# Mutational analysis of a nanobody designed against acylphosphatase

The target is an acylphosphatase from Gnathostomata.

Target sequence: MKAKTALFQTLFLYLLLLKATTMSEELLSVDYEVYGKVQGVFFRKYTQSEGKKLGLVGWVQNTPAGTVQGQLQGPASKVKQMQEWLRTTGSPQSRIIKAEFNNEKTIENLDFKDFKVAR

Starting nanobody, numbered sequentially rather than by an antibody scheme: QVQLQESGGGLVQAGGSLRLSCAASGQTSSIYDMGWFRQAPGKEREFVALIVLRDGSTYYADSVQGRFTISRDNAETTVYLQMNSLKPEDTAVYYCAASKQPSDGDPDDYDYWGQGTQVTVSS

The two are predicted to dock like this:
Amino acid sequence: MKAKTALFQTLFLYLLLLKATTMSEELLSVDYEVYGKVQGVFFRKYTQSEGKKLGLVGWVQNTPAGTVQGQLQGPASKVKQMQEWLRTTGSPQSRIIKAEFNNEKTIENLDFKDFKVAR
Amino acid sequence: QVQLQESGGGLVQAGGSLRLSCAASGQTSSIYDMGWFRQAPGKEREFVALIVLRDGSTYYADSVQGRFTISRDNAETTVYLQMNSLKPEDTAVYYCAASKQPSDGDPDDYDYWGQGTQVTVSS
């Protein structure tokens, strides 16, 4: 009887620690700009879709210079996955020359509620 | 500023073909891309195809890839949608649209719209 109670207590504490550890993953904010054939190739739409799929928030926008820029916020592991996607993948008909990232920092709270195409 | 006029809609049997045309008039030098959308009753307007006028690049919705072809007249601001192997689910009002900036197939990016032409595919 006492041994089964201790096992359940240990399991519940372990599950609470797993949940707390997952919730304690640091949040990152990063600005980005992507260069190449990235306008008129559905890049903004695919960026929004990938960001939402990864649970990220932020925004994406075409620039007058012909690049795509924006901001990503969320769990550090997901931000890093999104950064790799922006470097190497993008939309199917895009051709990425480079992706630049700036102002990478730890944040305590997300600044956005969704991932929007900005105009 | 820009007016769009669709033509070519009608009734066709499944497996058949239709060709839609969209003639643009007015300040057509300002147009970046032109495209086709469709709306079936009770459904949201969906992207079908677009063509970038400067370089001729084309993009298609997955549901029409390989069956539909968007093209343009080299001398005119007229785009065409050749629709082959038509299915009853292609039945909709087809709208021509034009955007002054890269649209990425998002209807909210389009500045000008035609009045629509009905396409009906019978089984």

Every structure and every effect on binding described here is a computational prediction, not a measurement.

## 1. D104N and D108Y

Both mutations lie in CDR3. Binder Asp104 forms a salt bridge with target Arg44, rests against target Phe42 and hydrogen-bonds to its backbone, while binder Asp108 only grazes target Arg119. Under D104N and D108Y, the interface is predicted to become weaker, so the starting design remains the parent. The variant cannot be placed reliably on the target. Removing the charge that pairs with Arg44 is a plausible cause, although the two mutations are not separated here.

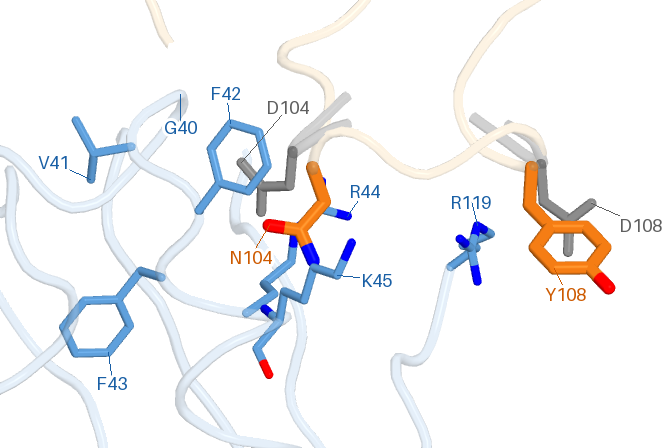
D104N and D108Y overlaid on the parent's pose near target Phe42, Arg44 and Arg119, with old side chains gray, new ones orange and target residues blue. Dashes in these pictures mark polar contacts in a single prediction; only those that persist from model to model count as bonds in the text.

## 2. D106E and D109T

In the parent's CDR3, Asp106 pairs with target Arg119, and Asp109 with both Arg44 and Arg119. Taken together, D106E and D109T are a predicted loss for binding. No dependable binding mode emerges. Lengthening one acid and removing the other may disturb these salt bridges without supplying a replacement.

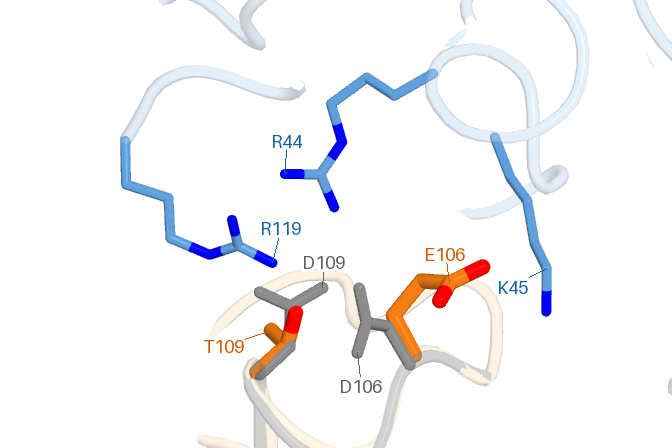
D106E and D109T overlaid on the parent's pose, with target Arg44, Lys45 and Arg119.

## 3. Y59A

Tyr59 of CDR2 lies against target Val41, Phe42 and Gln93 and hydrogen-bonds to the backbone of Gly40. With Y59A, computed affinity for the target worsens. The binder's position becomes uncertain, probably because a methyl group can neither cover the surface that the ring covers nor make its hydrogen bond.

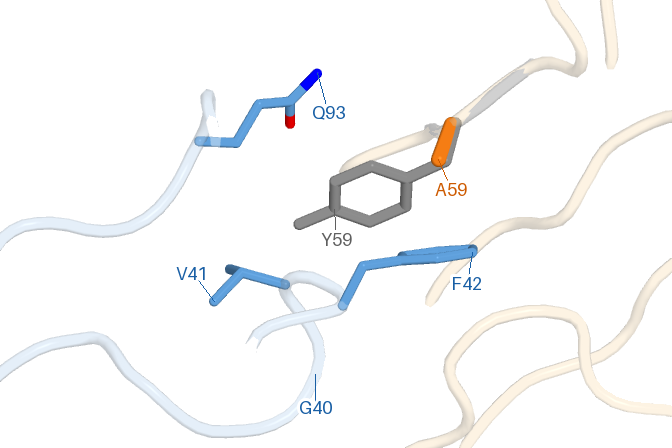
Y59A overlaid on the parent's pose, with target Gly40, Val41, Phe42 and Gln93.

## 4. P102T, G105K and D109Y

Three CDR3 residues change. Pro102 contacts target Gln39 and makes a backbone hydrogen bond to target Arg44, Gly105 brushes target Phe42 and Lys45, and Asp109 bridges the target's Arg44 and Arg119. Under these mutations, predicted affinity goes down. There is no reliable pose to interpret. Losing proline's rigidity or bringing a lysine toward a basic surface could be responsible, but no single mutation can be blamed.

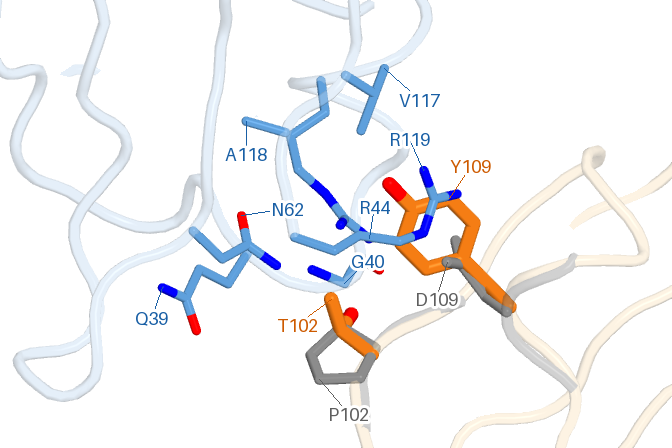
P102T and D109Y overlaid on the parent's pose, with target residues including Gln39, Arg44, Val117 and Arg119.

## 5. Y59L and P102K

This variant replaces the CDR2 tyrosine that covers target Val41, Phe42 and Gln93, along with the CDR3 proline beside target Gln39 and Arg44. Next to the parent, it is predicted to bind worse, and its placement is unresolved. Leucine lacks the tyrosine's flat ring and hydroxyl, and lysine may be repelled by Arg44, so either could contribute.

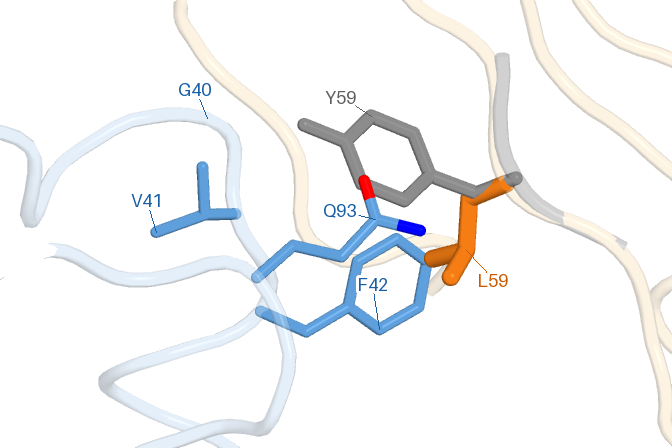
Y59L overlaid on the parent's pose, with target Gly40, Val41, Phe42 and Gln93.

## 6. Y32K, S103G and D109T

Tyr32 in CDR1 and Ser103 in CDR3 make only marginal contact with target Gln39 and Arg44, respectively, whereas binder Asp109 pairs with target Arg44 and Arg119. Under the three mutations, the modelled interface becomes weaker. The complex is too uncertain to show new contacts. Adding a lysine while removing an acid makes the binder more positive, which may suit this basic site poorly.

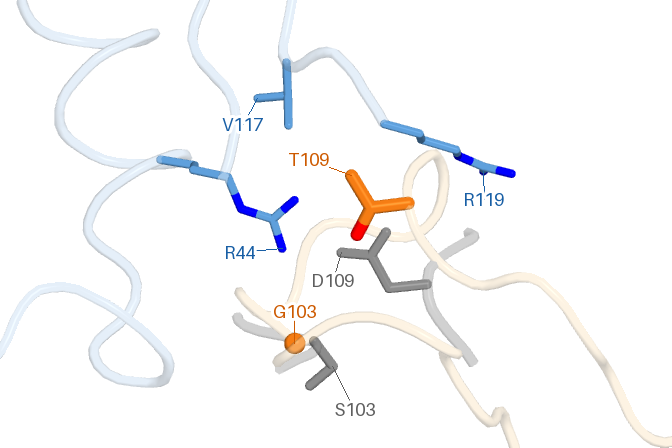
D109T and S103G, with target Arg44, Val117 and Arg119.

## 7. S57F and S103R

Two lightly engaged serines are enlarged: Ser57 in CDR2, near target Lys37, and Ser103 in CDR3, near target Arg44. The pair amounts to a loss for predicted binding, and no well-defined complex results. The larger side chains may crowd the interface, and the new arginine would sit close to a like charge.

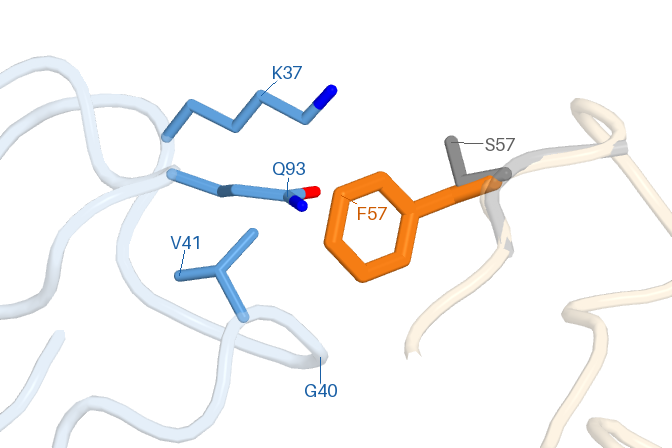
S57F overlaid on the parent's pose, with target Lys37, Gly40, Val41 and Gln93.

## 8. T58K and Y59E

In CDR2, Thr58 just reaches target Gln93, and Tyr59 engages target Gly40, Val41, Phe42 and Gln93. With T58K and Y59E, expected affinity worsens. The pose is again unreliable. Every variant that replaces Tyr59 fares poorly, which suggests that its ring matters, although only Y59A tests the position alone.

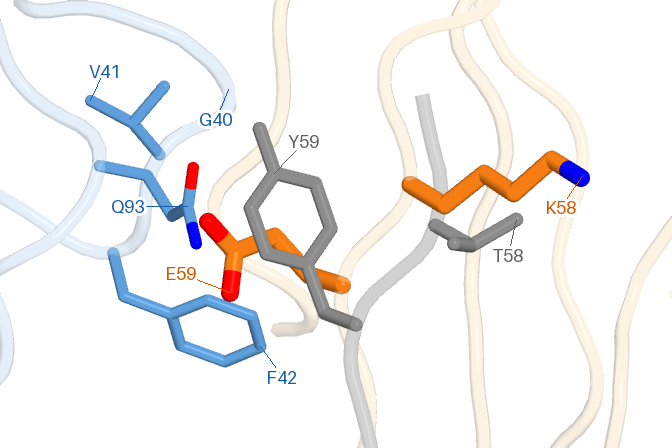
Y59E and T58K, with target Gly40, Val41, Phe42 and Gln93.

## 9. D109F

The parent is still the starting design, in which CDR3 Asp109 forms salt bridges with target Arg44 and Arg119. Under D109F, predicted affinity goes up sharply, and this variant becomes the parent.

Phe109 lies against both arginines and target Val117. Nearby, binder Asp108 gains a backbone hydrogen bond to Arg119, while binder Asp106 loses its salt bridge to that residue. Arginine offers an aliphatic stem and a flat cationic head, both good partners for an aromatic ring. With Val117, the arginines appear to form a patch where packing is worth more than the lost ion pairs. The similar D109Y brings no gain in variant 4, where the accompanying mutations or the extra hydroxyl may interfere.

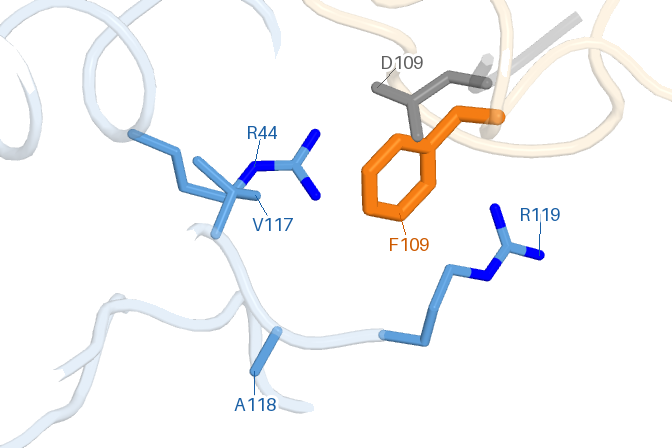
D109F, with target Arg44, Val117, Ala118 and Arg119.

## 10. L50P

Leu50 of CDR2 sits against target Phe42. Compared with the parent, the L50P variant is predicted to bind worse. Pro50 still meets Phe42, but the binder shifts. Its Tyr32 gains a hydrogen bond to the target Gly40 backbone, its Val52 reaches Phe42, and its Asp55 pairs with target Lys37. In exchange, framework Phe47 leaves Phe42, and binder Tyr59 loses its hydrogen bond to Gly40 and its contact with target Gln93. Proline may distort the local backbone, and the new contacts apparently do not compensate.

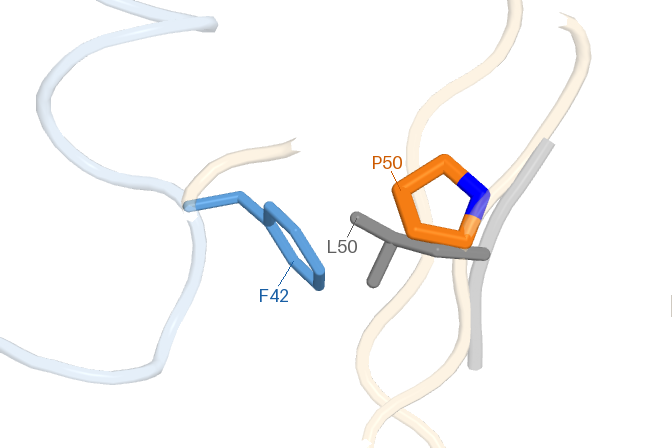
L50P beside target Phe42, with the parent overlaid on the variant's pose.

## 11. D104E

CDR3 Asp104 contacts target Phe42, hydrogen-bonds to its backbone and pairs with target Arg44. Under D104E, the interface is predicted to become much weaker. No trustworthy pose remains. Because the charge is unchanged, the likely problem is geometry: an extra methylene may prevent the carboxylate from meeting the backbone and the arginine at once.

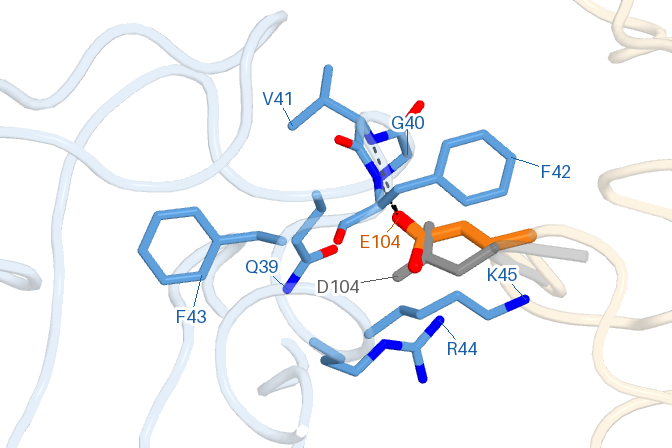
D104E, with the target segment from Gln39 to Lys45.

## 12. D108Y

In the parent, CDR3 Asp108 hydrogen-bonds through its backbone to target Arg119. D108Y is a predicted gain for binding and is carried forward. Tyr108 rests against Arg119, and binder Asp106 recovers its salt bridge to that residue. An aromatic ring again seems to suit a target arginine. The result also points to D104N as the liability in variant 1, though that variant has a different parent.

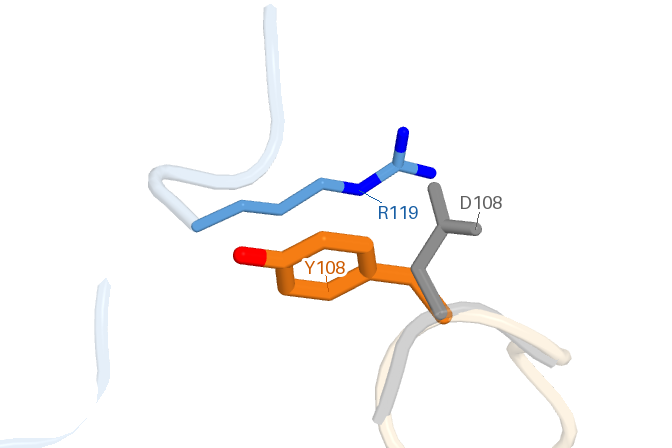
D108Y, with target Arg119.

## 13. L50V, R54S and S103G

In CDR2, Leu50 contacts target Phe42 and Arg54 has no persistent partner on the target, while CDR3 Ser103 skims target Arg44. With all three mutations, computed affinity improves, and the variant becomes the parent.

Val50 keeps the Phe42 contact, Ser54 remains unengaged, and Gly103 stays marginal. The new interactions arise elsewhere, as binder Ser57 and the backbone of binder Thr58 hydrogen-bond to target Gln93. A subtle resettling of CDR2 or the removal of a positive charge might help, but the contributions cannot be separated.

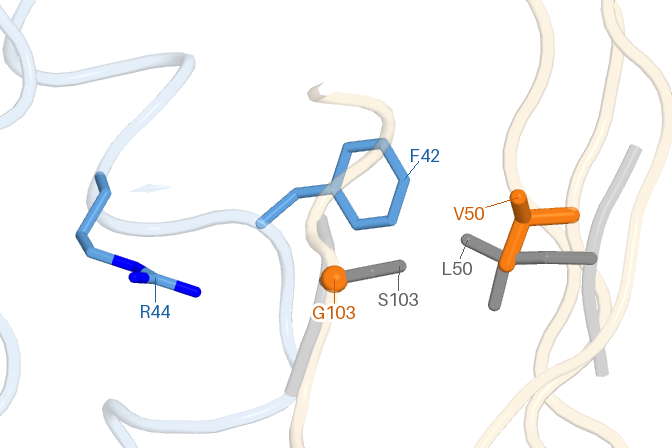
L50V and S103G, with target Phe42 and Arg44.

## 14. T58K

CDR2 Thr58 now makes a backbone hydrogen bond to target Gln93. Under T58K, predicted affinity holds roughly steady, and the parent is retained. Lys58 makes only glancing contact with Gln93, and a salt bridge present in the parent between binder Asp55 and target Lys37 disappears. Neither that bridge nor the hydrogen bond seems to contribute much.

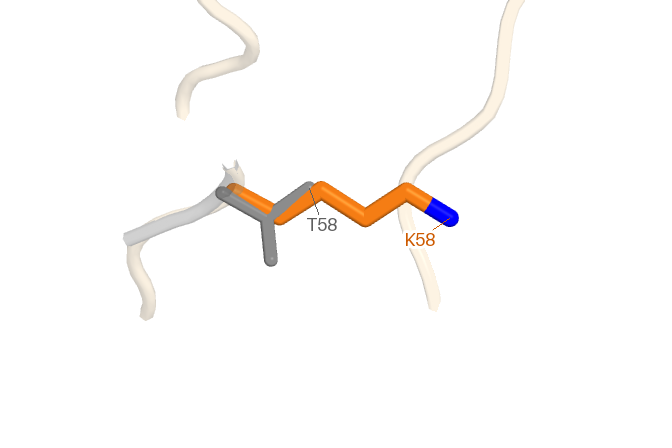
T58K, with no target residue near enough to be drawn.

## 15. Y32R

Tyr32 of CDR1 lies against target Gly40 in the parent. Next to that design, the Y32R variant is expected to bind worse. Arg32 scarcely reaches Gly40, and the binder loses the links from its Asp55 to target Lys37 and from its Ser57 to target Gln93. A flat ring probably covers the exposed glycine backbone better than a flexible, positively charged chain does.

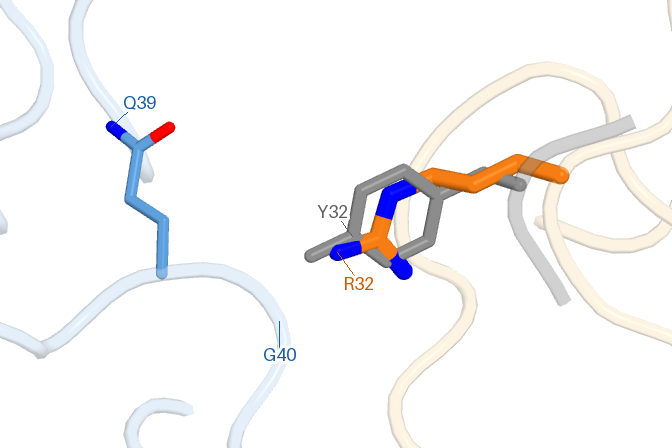
Y32R, with target Gln39 and Gly40.

## 16. G105H

CDR3 Gly105 has only slight contact with target Phe42 and Lys45. Under G105H, the computed interface becomes weaker. His105 leans on Lys45 and hydrogen-bonds to target Gln48. Binder Asp104 gains packing against target Arg44 but loses its hydrogen bond to the Phe42 backbone, and the CDR2 links from Asp55 to target Lys37 and from Thr58 to target Gln93 also go. The histidine may win its contacts at the cost of displacing its sensitive neighbor, Asp104.

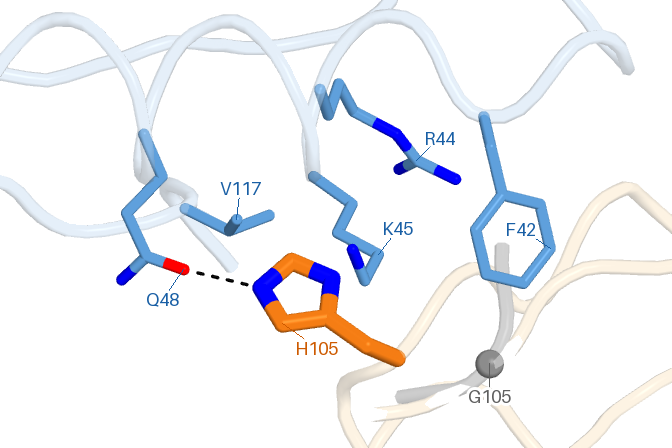
G105H, with target Phe42, Arg44, Lys45, Gln48 and Val117.

## 17. G103S and F109D

Both mutations restore starting residues in CDR3. In the parent, Gly103 is barely within reach of target Arg44, and Phe109 lies against target Arg44 and Val117. The double reversion is a large predicted loss for binding, leaving no reliable pose. Removal of the ring is the likelier cause, since D109F alone gives a large gain and Ser103 is tolerated in variants 9 and 12.

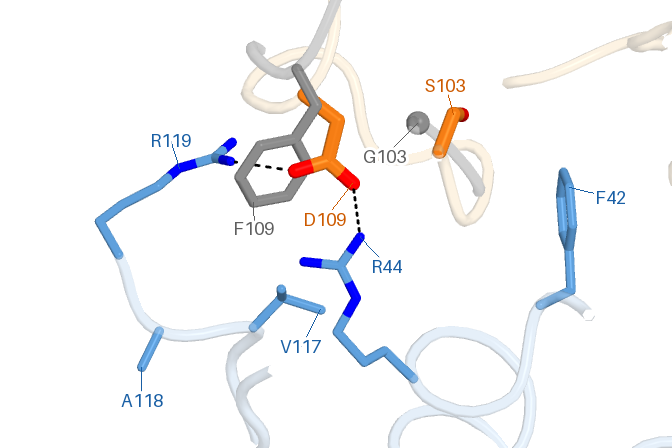
F109D and G103S, with target Phe42, Arg44, Val117, Ala118 and Arg119.

## 18. Y32F and D106E

CDR1 Tyr32 covers target Gly40, and CDR3 Asp106 pairs with target Arg119. With Y32F and D106E, predicted affinity improves, and both mutations are kept.

Phe32 maintains the Gly40 contact without a hydroxyl. Glu106 pairs with target Lys45 instead of Arg119 and also touches target Val117. Binder Asp104 gains packing against target Arg44 and a hydrogen bond to its backbone, while the backbone of binder Gly105 bonds to Lys45. The polar links made by binder Asp55, Ser57 and Thr58 are lost. The longer acid may seat CDR3 more closely against the target helix, although neither mutation is tested alone.

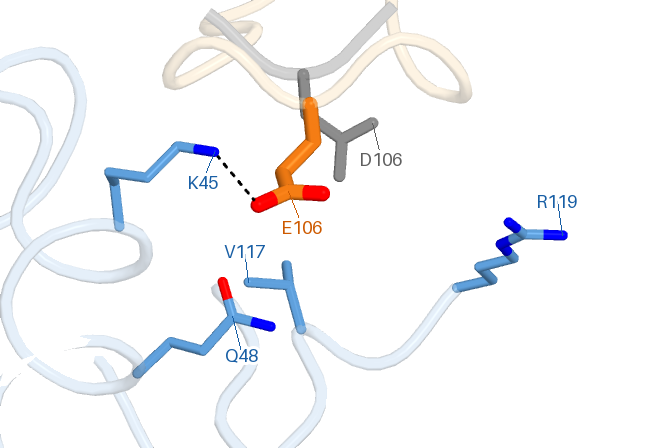
D106E, with target Lys45, Gln48, Val117 and Arg119.

## Resulting design and target preferences

Variant 18 is the best design overall and is predicted to bind far better than the starting nanobody, with a confidently modelled interface. It carries Y32F, L50V, R54S, S103G, D106E, D108Y and D109F.

Final sequence: QVQLQESGGGLVQAGGSLRLSCAASGQTSSIFDMGWFRQAPGKEREFVAVIVLSDGSTYYADSVQGRFTISRDNAETTVYLQMNSLKPEDTAVYYCAASKQPGDGEPYFYDYWGQGTQVTVSS

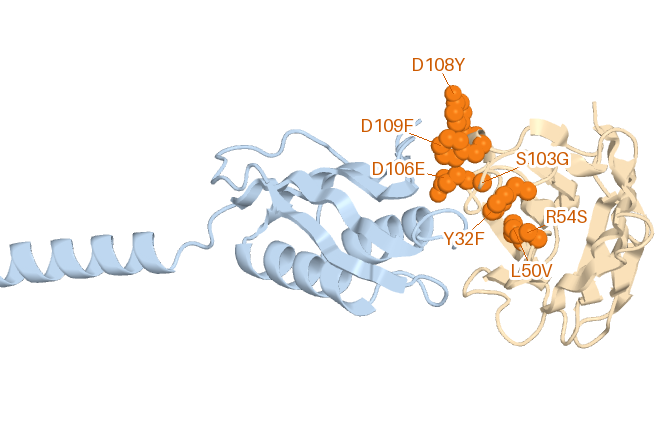
The whole final complex, with the target pale blue, the binder pale orange and side chains that differ from the start shown as orange spheres.

The predictions favor a binder that covers the target's Gly40–Phe42 loop with aromatic and nonpolar side chains. Binder Phe47, Val50 and Tyr59 gather around Phe42, while binder Phe32 and Pro102 lie against Gly40. Position 59 favors tyrosine, position 32 accepts tyrosine or phenylalanine, and position 50 accepts leucine or valine.

Against the target's basic residues, the predictions favor a mixture of rings and well-placed acids in CDR3. Phenylalanine at 109, against target Arg44, Val117 and Arg119, gives the clearest gain, and tyrosine at 108 adds to it. Position 104 calls for the short reach of aspartate toward Arg44, whereas position 106 accommodates a glutamate directed at target Lys45.

The predictions disfavor removing the rings at binder positions 32, 59 and 109, lengthening Asp104, placing proline at 50 and enlarging Gly105. No variant that introduces lysine or arginine improves predicted binding. The polar contacts from binder positions 55, 57 and 58 appear expendable, and new contacts seem to help little when they displace those around target Phe42.